Target, a bacterial DUF4157 domain-containing protein (possibly a single domain of it): MKIIYNRLIPVGKRYYAINLFGVLFAKGPCNRTIITHEKIHTAQMKELGYLFFYLAYVVEWLIRVIQYRGLHKGYLNISFEKEAYCNQSDSGYPGRRRHYSFVSYY

Starting binder, a nanobody (VHH): QVQLVESGGGLVQPGGSLRLSCAASGFTISDYLMTWVRQAPGKGPEWIAVIGIRGKTDRTDSTKGRFTISRDNAKNTLYLQMTSLKPEDTALYYCAKESPPLYEREYRGPGTQVTVSS

The predicted pose of the binder on its target:
Amino acid sequence: MKIIYNRLIPVGKRYYAINLFGVLFAKGPCNRTIITHEKIHTAQMKELGYLFFYLAYVVEWLIRVIQYRGLHKGYLNISFEKEAYCNQSDSGYPGRRRHYSFVSYY
Amino acid sequence: QVQLVESGGGLVQPGGSLRLSCAASGFTISDYLMTWVRQAPGKGPEWIAVIGIRGKTDRTDSTKGRFTISRDNAKNTLYLQMTSLKPEDTALYYCAKESPPLYEREYRGPGTQVTVSS
């Protein structure tokens, strides 16, 4: 995953990092757990096609928000996020990850 | 309203120990990835340690295992145990709540000063 350290993106004084289309833009330091979390998302993006990943993400998020009756609880139960949170402490996981592993986290 | 307040900093001699605390309110600390970050004068911020939702931790190699992150979910409080302190550890230490996918600076506390000097 490409990491671009810069002073512009993400725009806004309150924000310091964002993953856009598999590229992590950072205005400050990112720890290994954050980097691993975003590497997992980049792998998911490559598997679904970047636009379809974002569509699937939002659709599932809306479903989970209704299911769990909370914005943050919905977020935590998105299959993509479950995979990321489960494996973010293992910096070697993105290299060993089987294709479409998020499917087992539905 | 999300709020993080750090404490436990101060002046300490080289080789000493400190335990920093970060009291959180407005959210449940165990539902988020939480970090400790330090910033020395004239330098950029440096992440120190992180604890995940499931309680697993990681820490930066530069402190050579001298600093340990932990949390107490009942008190909604994050801790940083620092040992074998060196003058180069002198910095403002603050905690942060990390909220992927858009990481915000405003989800941090004002910090607590740690000064290691003879």
């Amino acid at each position: 995953m490409k990491i671009i350290y810069n002073r512009l993106i993400p725009v806004g004084k309150r924000y310091y990092a964002i993953n856009l289309f598999g590229v992590l833009f950072a205005k400050g330091p990112c720890n290994r757990t954050i980097i691993t979390h975003e590497k997992i998302h980049t792998a998911q993006m490559k598997e679904l096609g970047y636009l379809f990943f974002y569509l699937a993400y939002v659709v599932e998020w809306l479903i989970r928000v209704i299911q769990y009756r909370g914005l943050h609880k919905g977020y935590l139960n998105i299959s993509f996020e479950k995979e990321a949170y489960c494996n973010q402490s293992d910096s070697g996981y993105p290299g060993r990850r089987r294709h479409y592993s998020f499917v087992s986290y539905y | 309203q999300v709020q993080l307040v750090e404490s436990g900093g101060g002046l300490v001699q080289p080789g000493g120990s400190l335990r920093l605390s970060c009291a959180a309110s407005g959210f449940t600390i165990s539902d988020y990835l939480m970090t400790w970050v330090r910033q020395a004068p004239g330098k950029g911020p440096e992440w120190i340690a992180v604890i995940g939702i499931r309680g697993k931790t990681d820490r930066t190699d530069s402190t050579k295992g001298r600093f340990t992150i932990s949390r107490d979910n009942a008190k909604n409080t994050l801790y940083l145990q620092m040992t074998s302190l060196k003058p180069e550890d002198t910095a403002l230490y603050y905690c942060a709540k990390e909220s992927p996918p858009l990481y915000e600076r405003e989800y941090r506390g004002p910090g607590t000063q740690v000064t290691v000097s003879s």

The site took in a target strand at Tyr16 to Ile18, loop residues such as Arg14, Tyr15 and Asn31, and helical stretches around Thr33, His72 and Tyr85. The binder's CDR3 ran along the strand, CDR1 met target His72 and Thr33, and CDR2 and the nearby framework covered target Pro29 to Thr33 and Tyr85 to Ser89. Residues are numbered sequentially along each chain, not by an antibody scheme. None of these binders was made or assayed; all structures and binding effects were predicted.

When arginine 54 to valine was introduced in CDR2, what we saw was looser predicted binding. Arg54 had rested against target Cys86, whereas the shorter valine only grazed Cys86 and Tyr85. Binder Pro100 picked up a contact with target Tyr85, but that apparently did not make up for the lost reach.

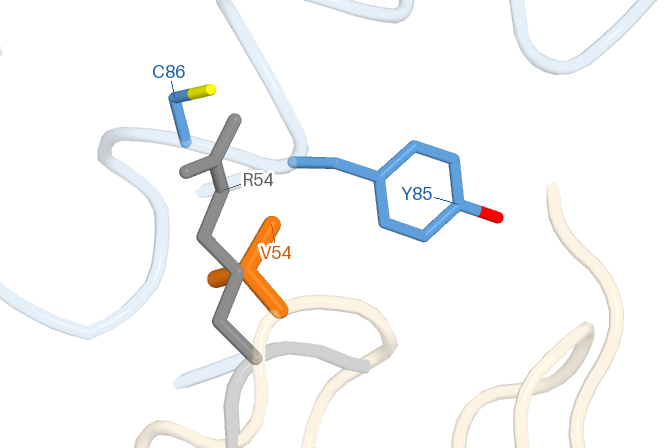
Arginine 54 to valine, with the old side chain in gray, the new one in orange, and target Tyr85 and Cys86 in blue. These views use one predicted model apiece and draw its polar contacts as dashes; the discussion ignores those that don't recur across predictions.

The proline 100 to lysine mutant, in CDR3, was expected to bind more weakly than the running best. Pro100 had lain against target His37 and made a backbone hydrogen bond to Tyr75. Lysine traded that bond for packing on target Tyr75, hydrogen bonds to His37 and His41, and salt bridges with Glu38 and Glu81. These richer contacts did not explain the result, though stripping water from the charged groups may have cost more than pairing them returned.

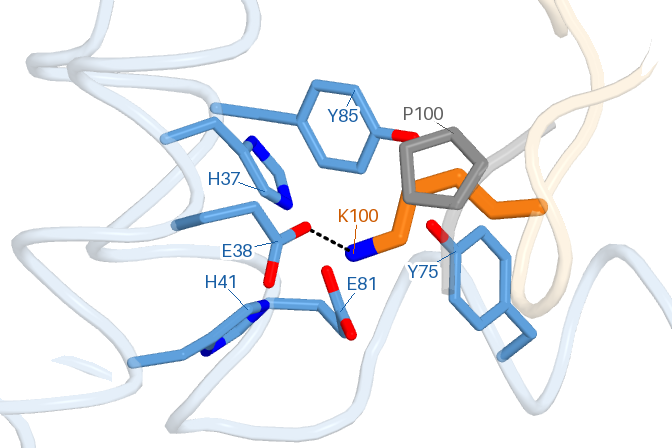
Proline 100 to lysine, with target His37, Glu38, His41, Tyr75 and Glu81.

The arginine 105 to glutamate mutant, in CDR3, was one to drop, predicted to bind worse. Glutamate kept the main-chain hydrogen bond with target Arg14 and the packing on Tyr16, but lost arginine's hydrogen bond to the backbone of target Lys27. A carboxylate cannot replace arginine as a donor, which may have been the cost. Binder Pro45 also left target Pro29, and binder Glu98 left target Ile34.

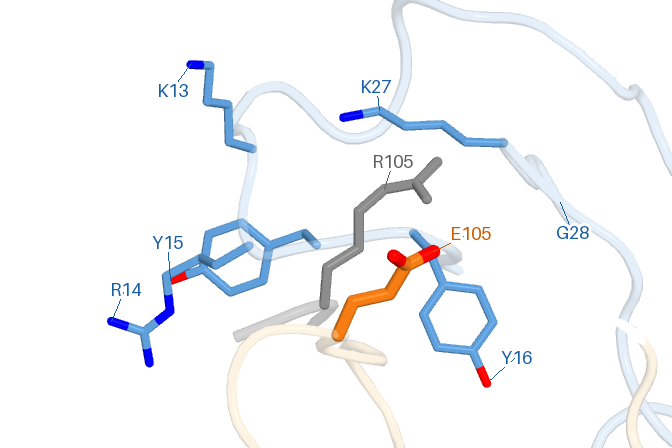
Arginine 105 to glutamate, with target Arg14, Tyr16 and Lys27.

With leucine 102 to aspartate and arginine 105 to serine introduced together in CDR3, predicted binding was far looser. Leu102 had sat against target Pro10, Tyr15 and Ile18, and Arg105 had engaged target Arg14, Tyr16 and Lys27. The mutant could not be placed reliably, so its contacts were unknown. A charge facing a hydrophobic patch and the loss of arginine's reach were both plausible causes.

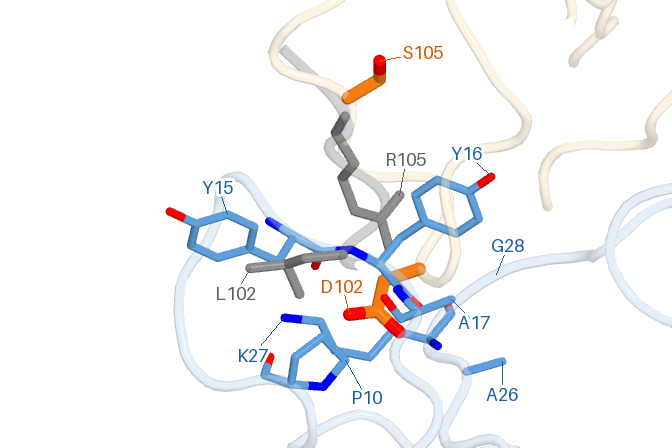
Leucine 102 to aspartate and arginine 105 to serine, laid onto the earlier design's pose, with target Pro10, Tyr15, Tyr16 and Lys27.

Compared with the running best, the isoleucine 53 to tyrosine mutant was expected to bind far more weakly. In CDR2, Ile53 had packed against target Tyr85. No trustworthy arrangement of the complex emerged with tyrosine, so it remained a guess that the larger ring did not fit there.

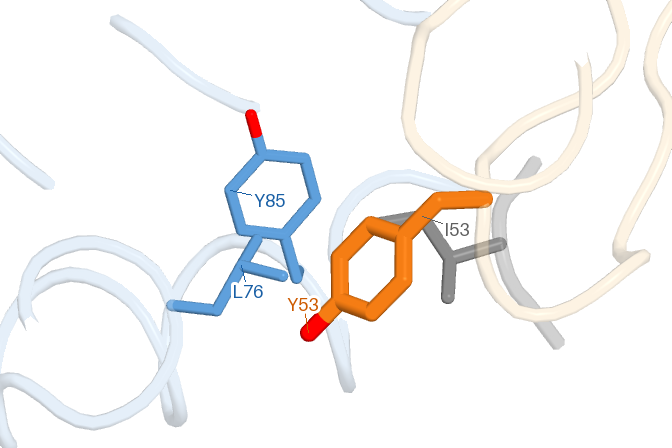
Isoleucine 53 to tyrosine, with target Leu76 and Tyr85.

The mutant combining isoleucine 53 to valine in CDR2 with glutamate 98 to valine in CDR3 was dropped, its computed binding far worse. Ile53 had met target Tyr85, while Glu98 had hydrogen-bonded to target Tyr16 and packed on it and Ile34. Valine shortened the first side chain and removed the second's polar group, but the mutant's placement was too uncertain to interpret, and neither edit could be blamed alone.

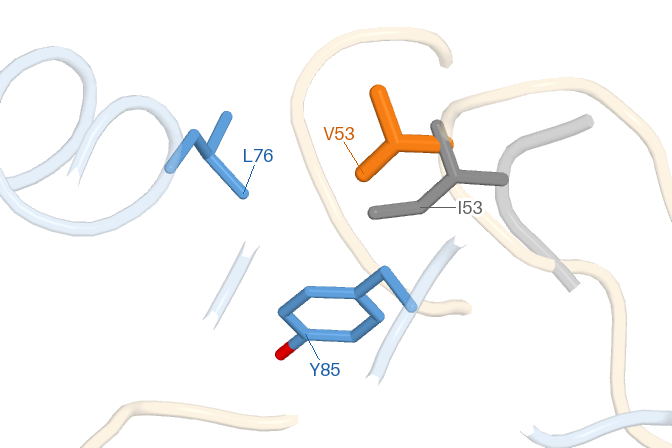
Isoleucine 53 to valine, with target Leu76 and Tyr85.

When aspartate 31 to glutamate was introduced in CDR1, predicted binding held about steady. The backbone hydrogen bond to target His72 survived, and the longer side chain added packing on that residue. Elsewhere, binder Pro100 gained target Tyr85 and binder Pro45 lost target Pro29. The changes seemed to balance, and the starting design remained the running best.

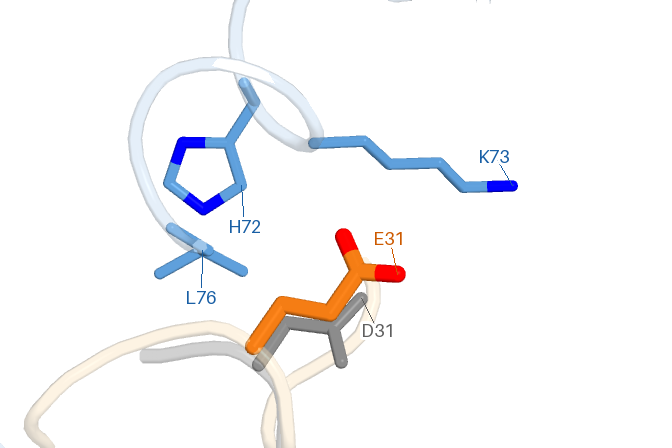
Aspartate 31 to glutamate, with target His72, Lys73 and Leu76.

The mutant with leucine 33 to asparagine in CDR1 and glutamate 104 to leucine in CDR3 was expected to bind more tightly than the running best, and both edits were carried forward. Leu33 had leaned on target Thr33; Asn33 instead hydrogen-bonded to target Gln88. Leu104 lay against target Arg14 and Tyr15, as glutamate had. Binder Glu98 moved its hydrogen bond from target Tyr16 to Asn31, binder Asp31 gained target Leu76, and binder Pro45 lost target Pro29. The amide pairing or the more hydrophobic cover for Tyr15 could have helped, but the two were not separated.

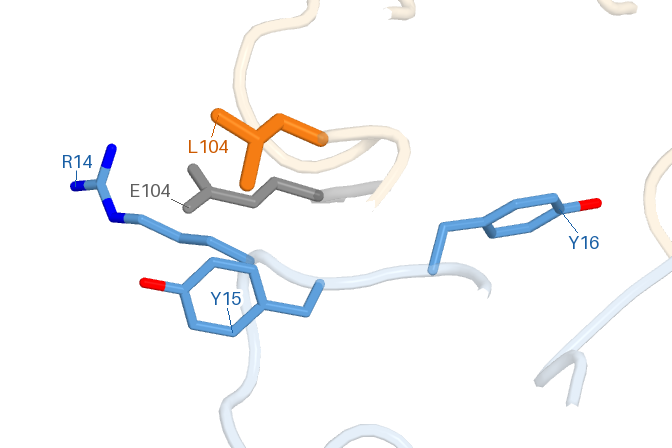
Glutamate 104 to leucine, with target Arg14, Tyr15 and Tyr16.

The leucine 102 to threonine mutant, in CDR3, brought no real gain or loss in predicted binding and was not kept. Leucine had covered target Tyr15 and Ile18, while threonine only brushed Tyr15, and binder Asp31 lost its packing on target His72 and Leu76. A large hydrophobic side chain at 102 therefore seemed dispensable.

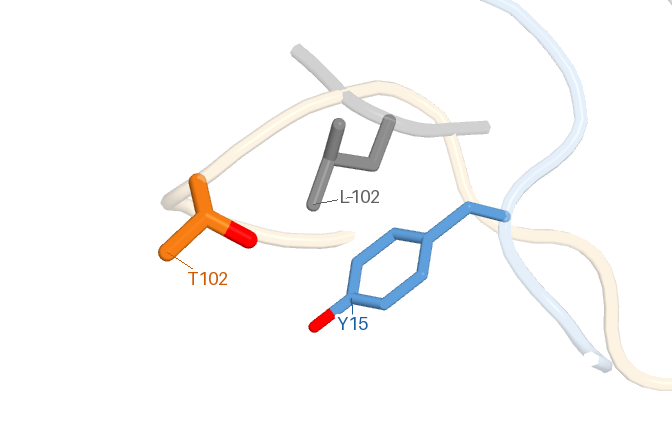
Leucine 102 to threonine, with target Tyr15 and the old binder laid onto the new pose.

When arginine 105 to glutamate was introduced into this newer running best, modelled binding stayed about level, and the edit was set aside. Glutamate preserved the main-chain bond with target Arg14 and the contact with Tyr16, and added packing on Arg14 and Tyr15. Here Arg105 already lacked its bond to target Lys27, which may be why an edit that had hurt earlier was now tolerated.

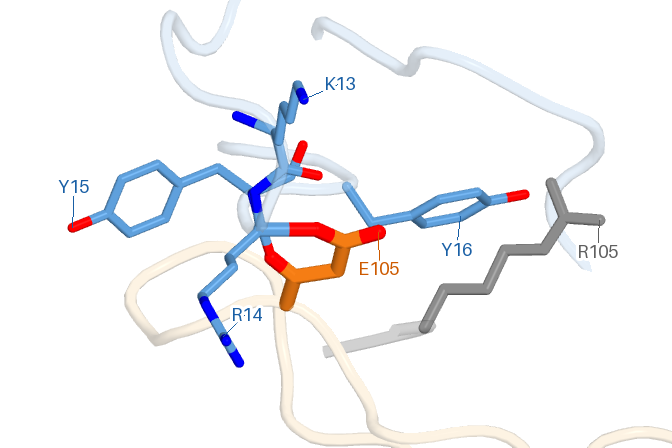
Arginine 105 to glutamate, with target Lys13 to Tyr16 and the old binder laid onto the new pose.

The glycine 52 to alanine mutant, in CDR2, was expected to bind about as tightly as the running best and was not adopted. Glycine had only skimmed target Gln88, and alanine made similarly faint contact with Gln88 and Ser89, while binder Asp31 lost target Leu76. There appeared to be room for a methyl group but little for it to do.

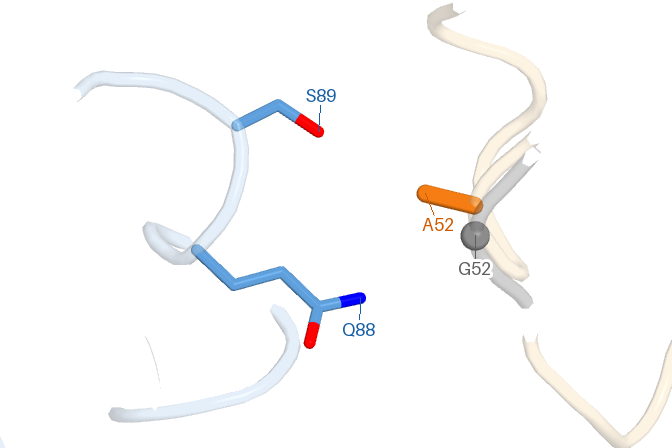
Glycine 52 to alanine, with target Gln88 and Ser89.

The proline 100 to glycine mutant, in CDR3, was a keeper, predicted to bind better. Glycine gave up the packing on target His37 but retained the backbone hydrogen bond to Tyr75. Binder Pro45 regained target Pro29, and binder Asp31 stopped packing on target His72.

In this new running best, CDR3 lay one residue further along the target strand. Binder Leu104 held the main-chain bonds with target Tyr16 and Ala17 that binder Tyr103 had made at the start, and Tyr103 now faced target Tyr15 and Ile18. Replacing rigid proline with flexible glycine plausibly allowed this shift of register.

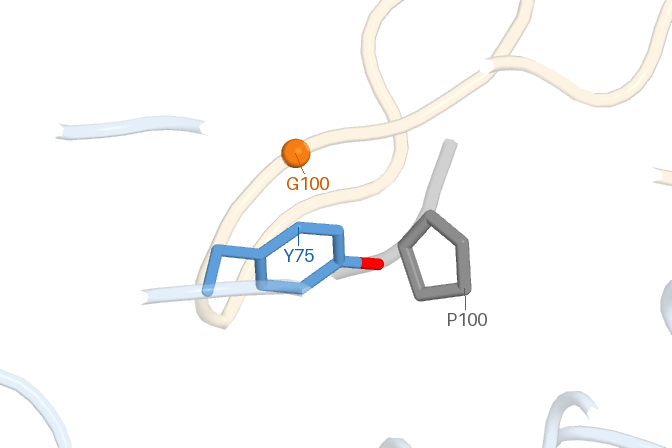
Proline 100 to glycine, with target Tyr75 and the old binder laid onto the new pose.

With tyrosine 107 to glutamate introduced at the end of CDR3, what we saw was steady predicted binding, so tyrosine stayed. Both side chains lay against target Arg14, and glutamate added a salt bridge to it. Charge pairs compete with water, which may be why this one brought no net benefit.

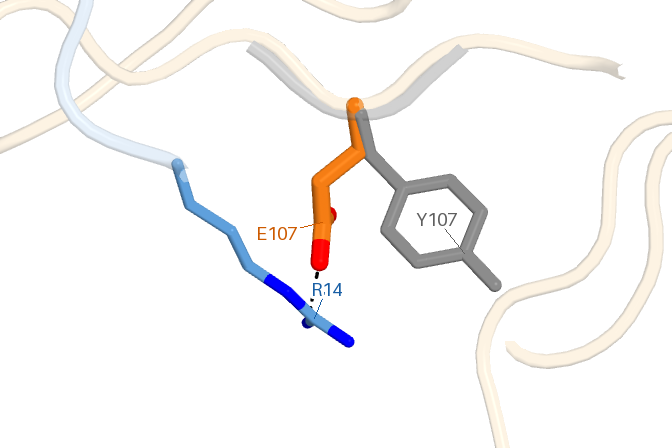
Tyrosine 107 to glutamate, with target Arg14.

The mutant with glycine 52 to isoleucine in CDR2 and leucine 104 to tryptophan in CDR3 was expected to bind far more weakly than the running best. Where glycine had hardly reached target Gln88, Ile52 pressed on Gln88 and Thr33, and binder Val50 lost its own contact with Thr33. Trp104 kept leucine's main-chain bonds and its packing on target Ala17 and Ile34, spread onto Tyr16, His37 and Glu38, and hydrogen-bonded to Glu38. The added contacts did not account for the decline; crowding at either position was a possibility.

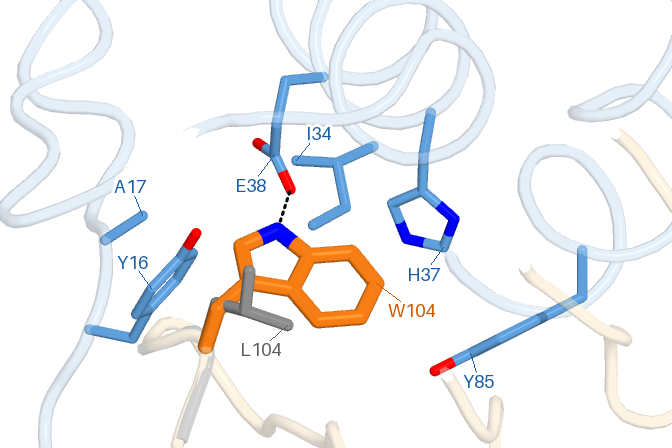
Leucine 104 to tryptophan, with target Tyr16, Ala17, Ile34, His37 and Glu38.

The tyrosine 103 to glycine mutant, in CDR3, was kept, with better computed binding. The ring had rested on target Tyr15 and Ile18, whereas glycine scarcely met Ala17 and Ile18. Lost packing could not itself explain a gain. Perhaps a small, flexible residue let the shifted loop enter its strand pairing with less strain.

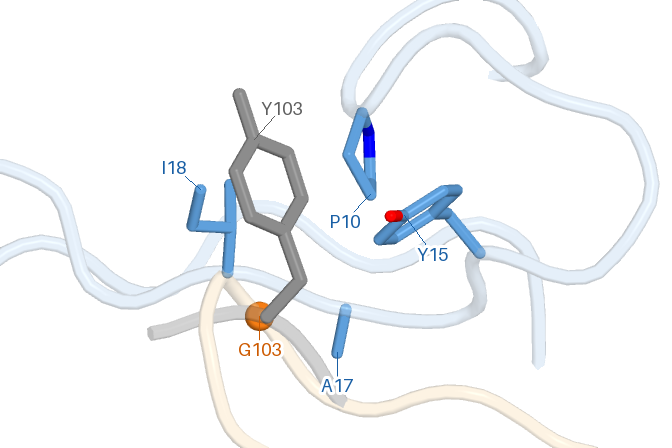
Tyrosine 103 to glycine, with target Pro10, Tyr15, Ala17 and Ile18.

When tyrosine 32 to serine in CDR1 and valine 50 to threonine in CDR2 were introduced together, predicted binding became far looser. Tyr32 had packed against target His72, and serine found no lasting partner. Val50 had packed on target Asn31 and Thr33; threonine kept Thr33 and hydrogen-bonded to Asn31 instead. Both edits removed nonpolar surface from the interface, and either could have been responsible.

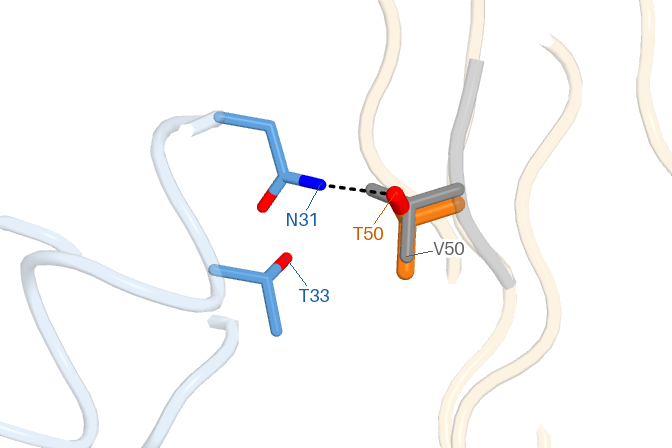
Valine 50 to threonine, with target Asn31 and Thr33.

The asparagine 33 to aspartate mutant, in CDR1, was expected to bind far more weakly than the running best. Aspartate still hydrogen-bonded to target Gln88, but CDR3 rearranged. Binder Pro101 left target Trp61, and binder Leu104 lost its main-chain bond with target Tyr16 and its packing on Ala17. Binder Leu102, Leu104 and Arg105 returned to target Ile18, Tyr15 and Tyr16, respectively. This resembled a slip toward the earlier register, although how the new charge might have caused it was unclear.

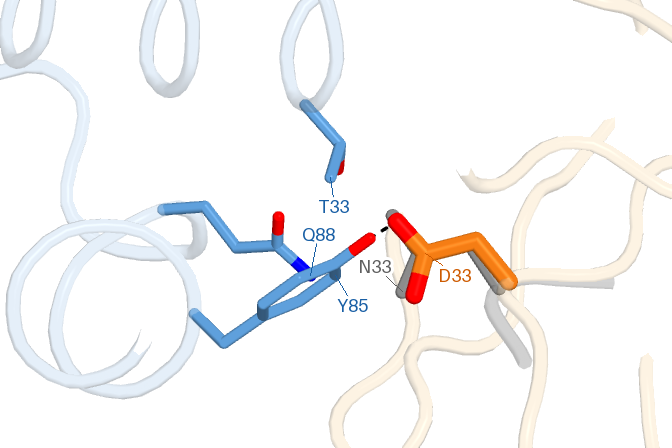
Asparagine 33 to aspartate, with target Thr33, Tyr85 and Gln88.

The best design overall carried leucine 33 to asparagine, proline 100 to glycine, tyrosine 103 to glycine and glutamate 104 to leucine. It was predicted to bind far better than the starting design, and its interface was modelled with confidence.

Final binder: QVQLVESGGGLVQPGGSLRLSCAASGFTISDYNMTWVRQAPGKGPEWIAVIGIRGKTDRTDSTKGRFTISRDNAKNTLYLQMTSLKPEDTALYYCAKESGPLGLREYRGPGTQVTVSS

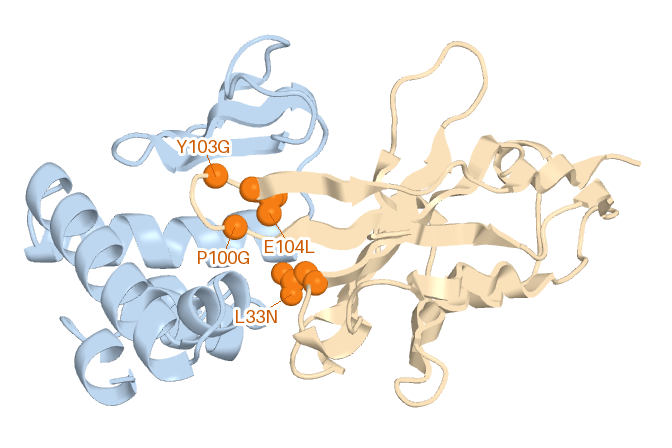
The whole final complex, with the target in pale blue, the binder in pale orange, and the side chains that differ from the start as orange spheres.

Against this target, the predictions favored a flexible CDR3 that paired its main chain with the target strand. That meant glycine at 100 and 103, Pro101 against target Tyr57, Trp61 and Tyr75, and leucine at 104, bonded through its backbone to target Tyr16 and Ala17 and packed on Ile34. Binder Arg105, Glu106 and Tyr107 continued along target Arg14 to Tyr16.

Outside CDR3, they favored a neutral amide at 33 facing target Gln88, isoleucine at 53 on target Tyr85, and a long side chain at 54 reaching target Cys86. Keeping aromatic Tyr32, nonpolar Val50 and a small residue at 52 also looked prudent, although the penalties there came from paired edits. Binder Trp47 on target Asn31, and the salt bridges from binder Asp58 and Asp61 to target Arg32, were present at both start and finish but were never varied.

The predictions disfavored aspartate at 33, tyrosine at 53, valine at 54, lysine at 100, and added bulk at 52 and 104 together, as well as Asp102 with Ser105 and Val53 with Val98. Extra contacts alone were a poor guide to predicted binding, which seemed to depend more on how CDR3 settled along the strand.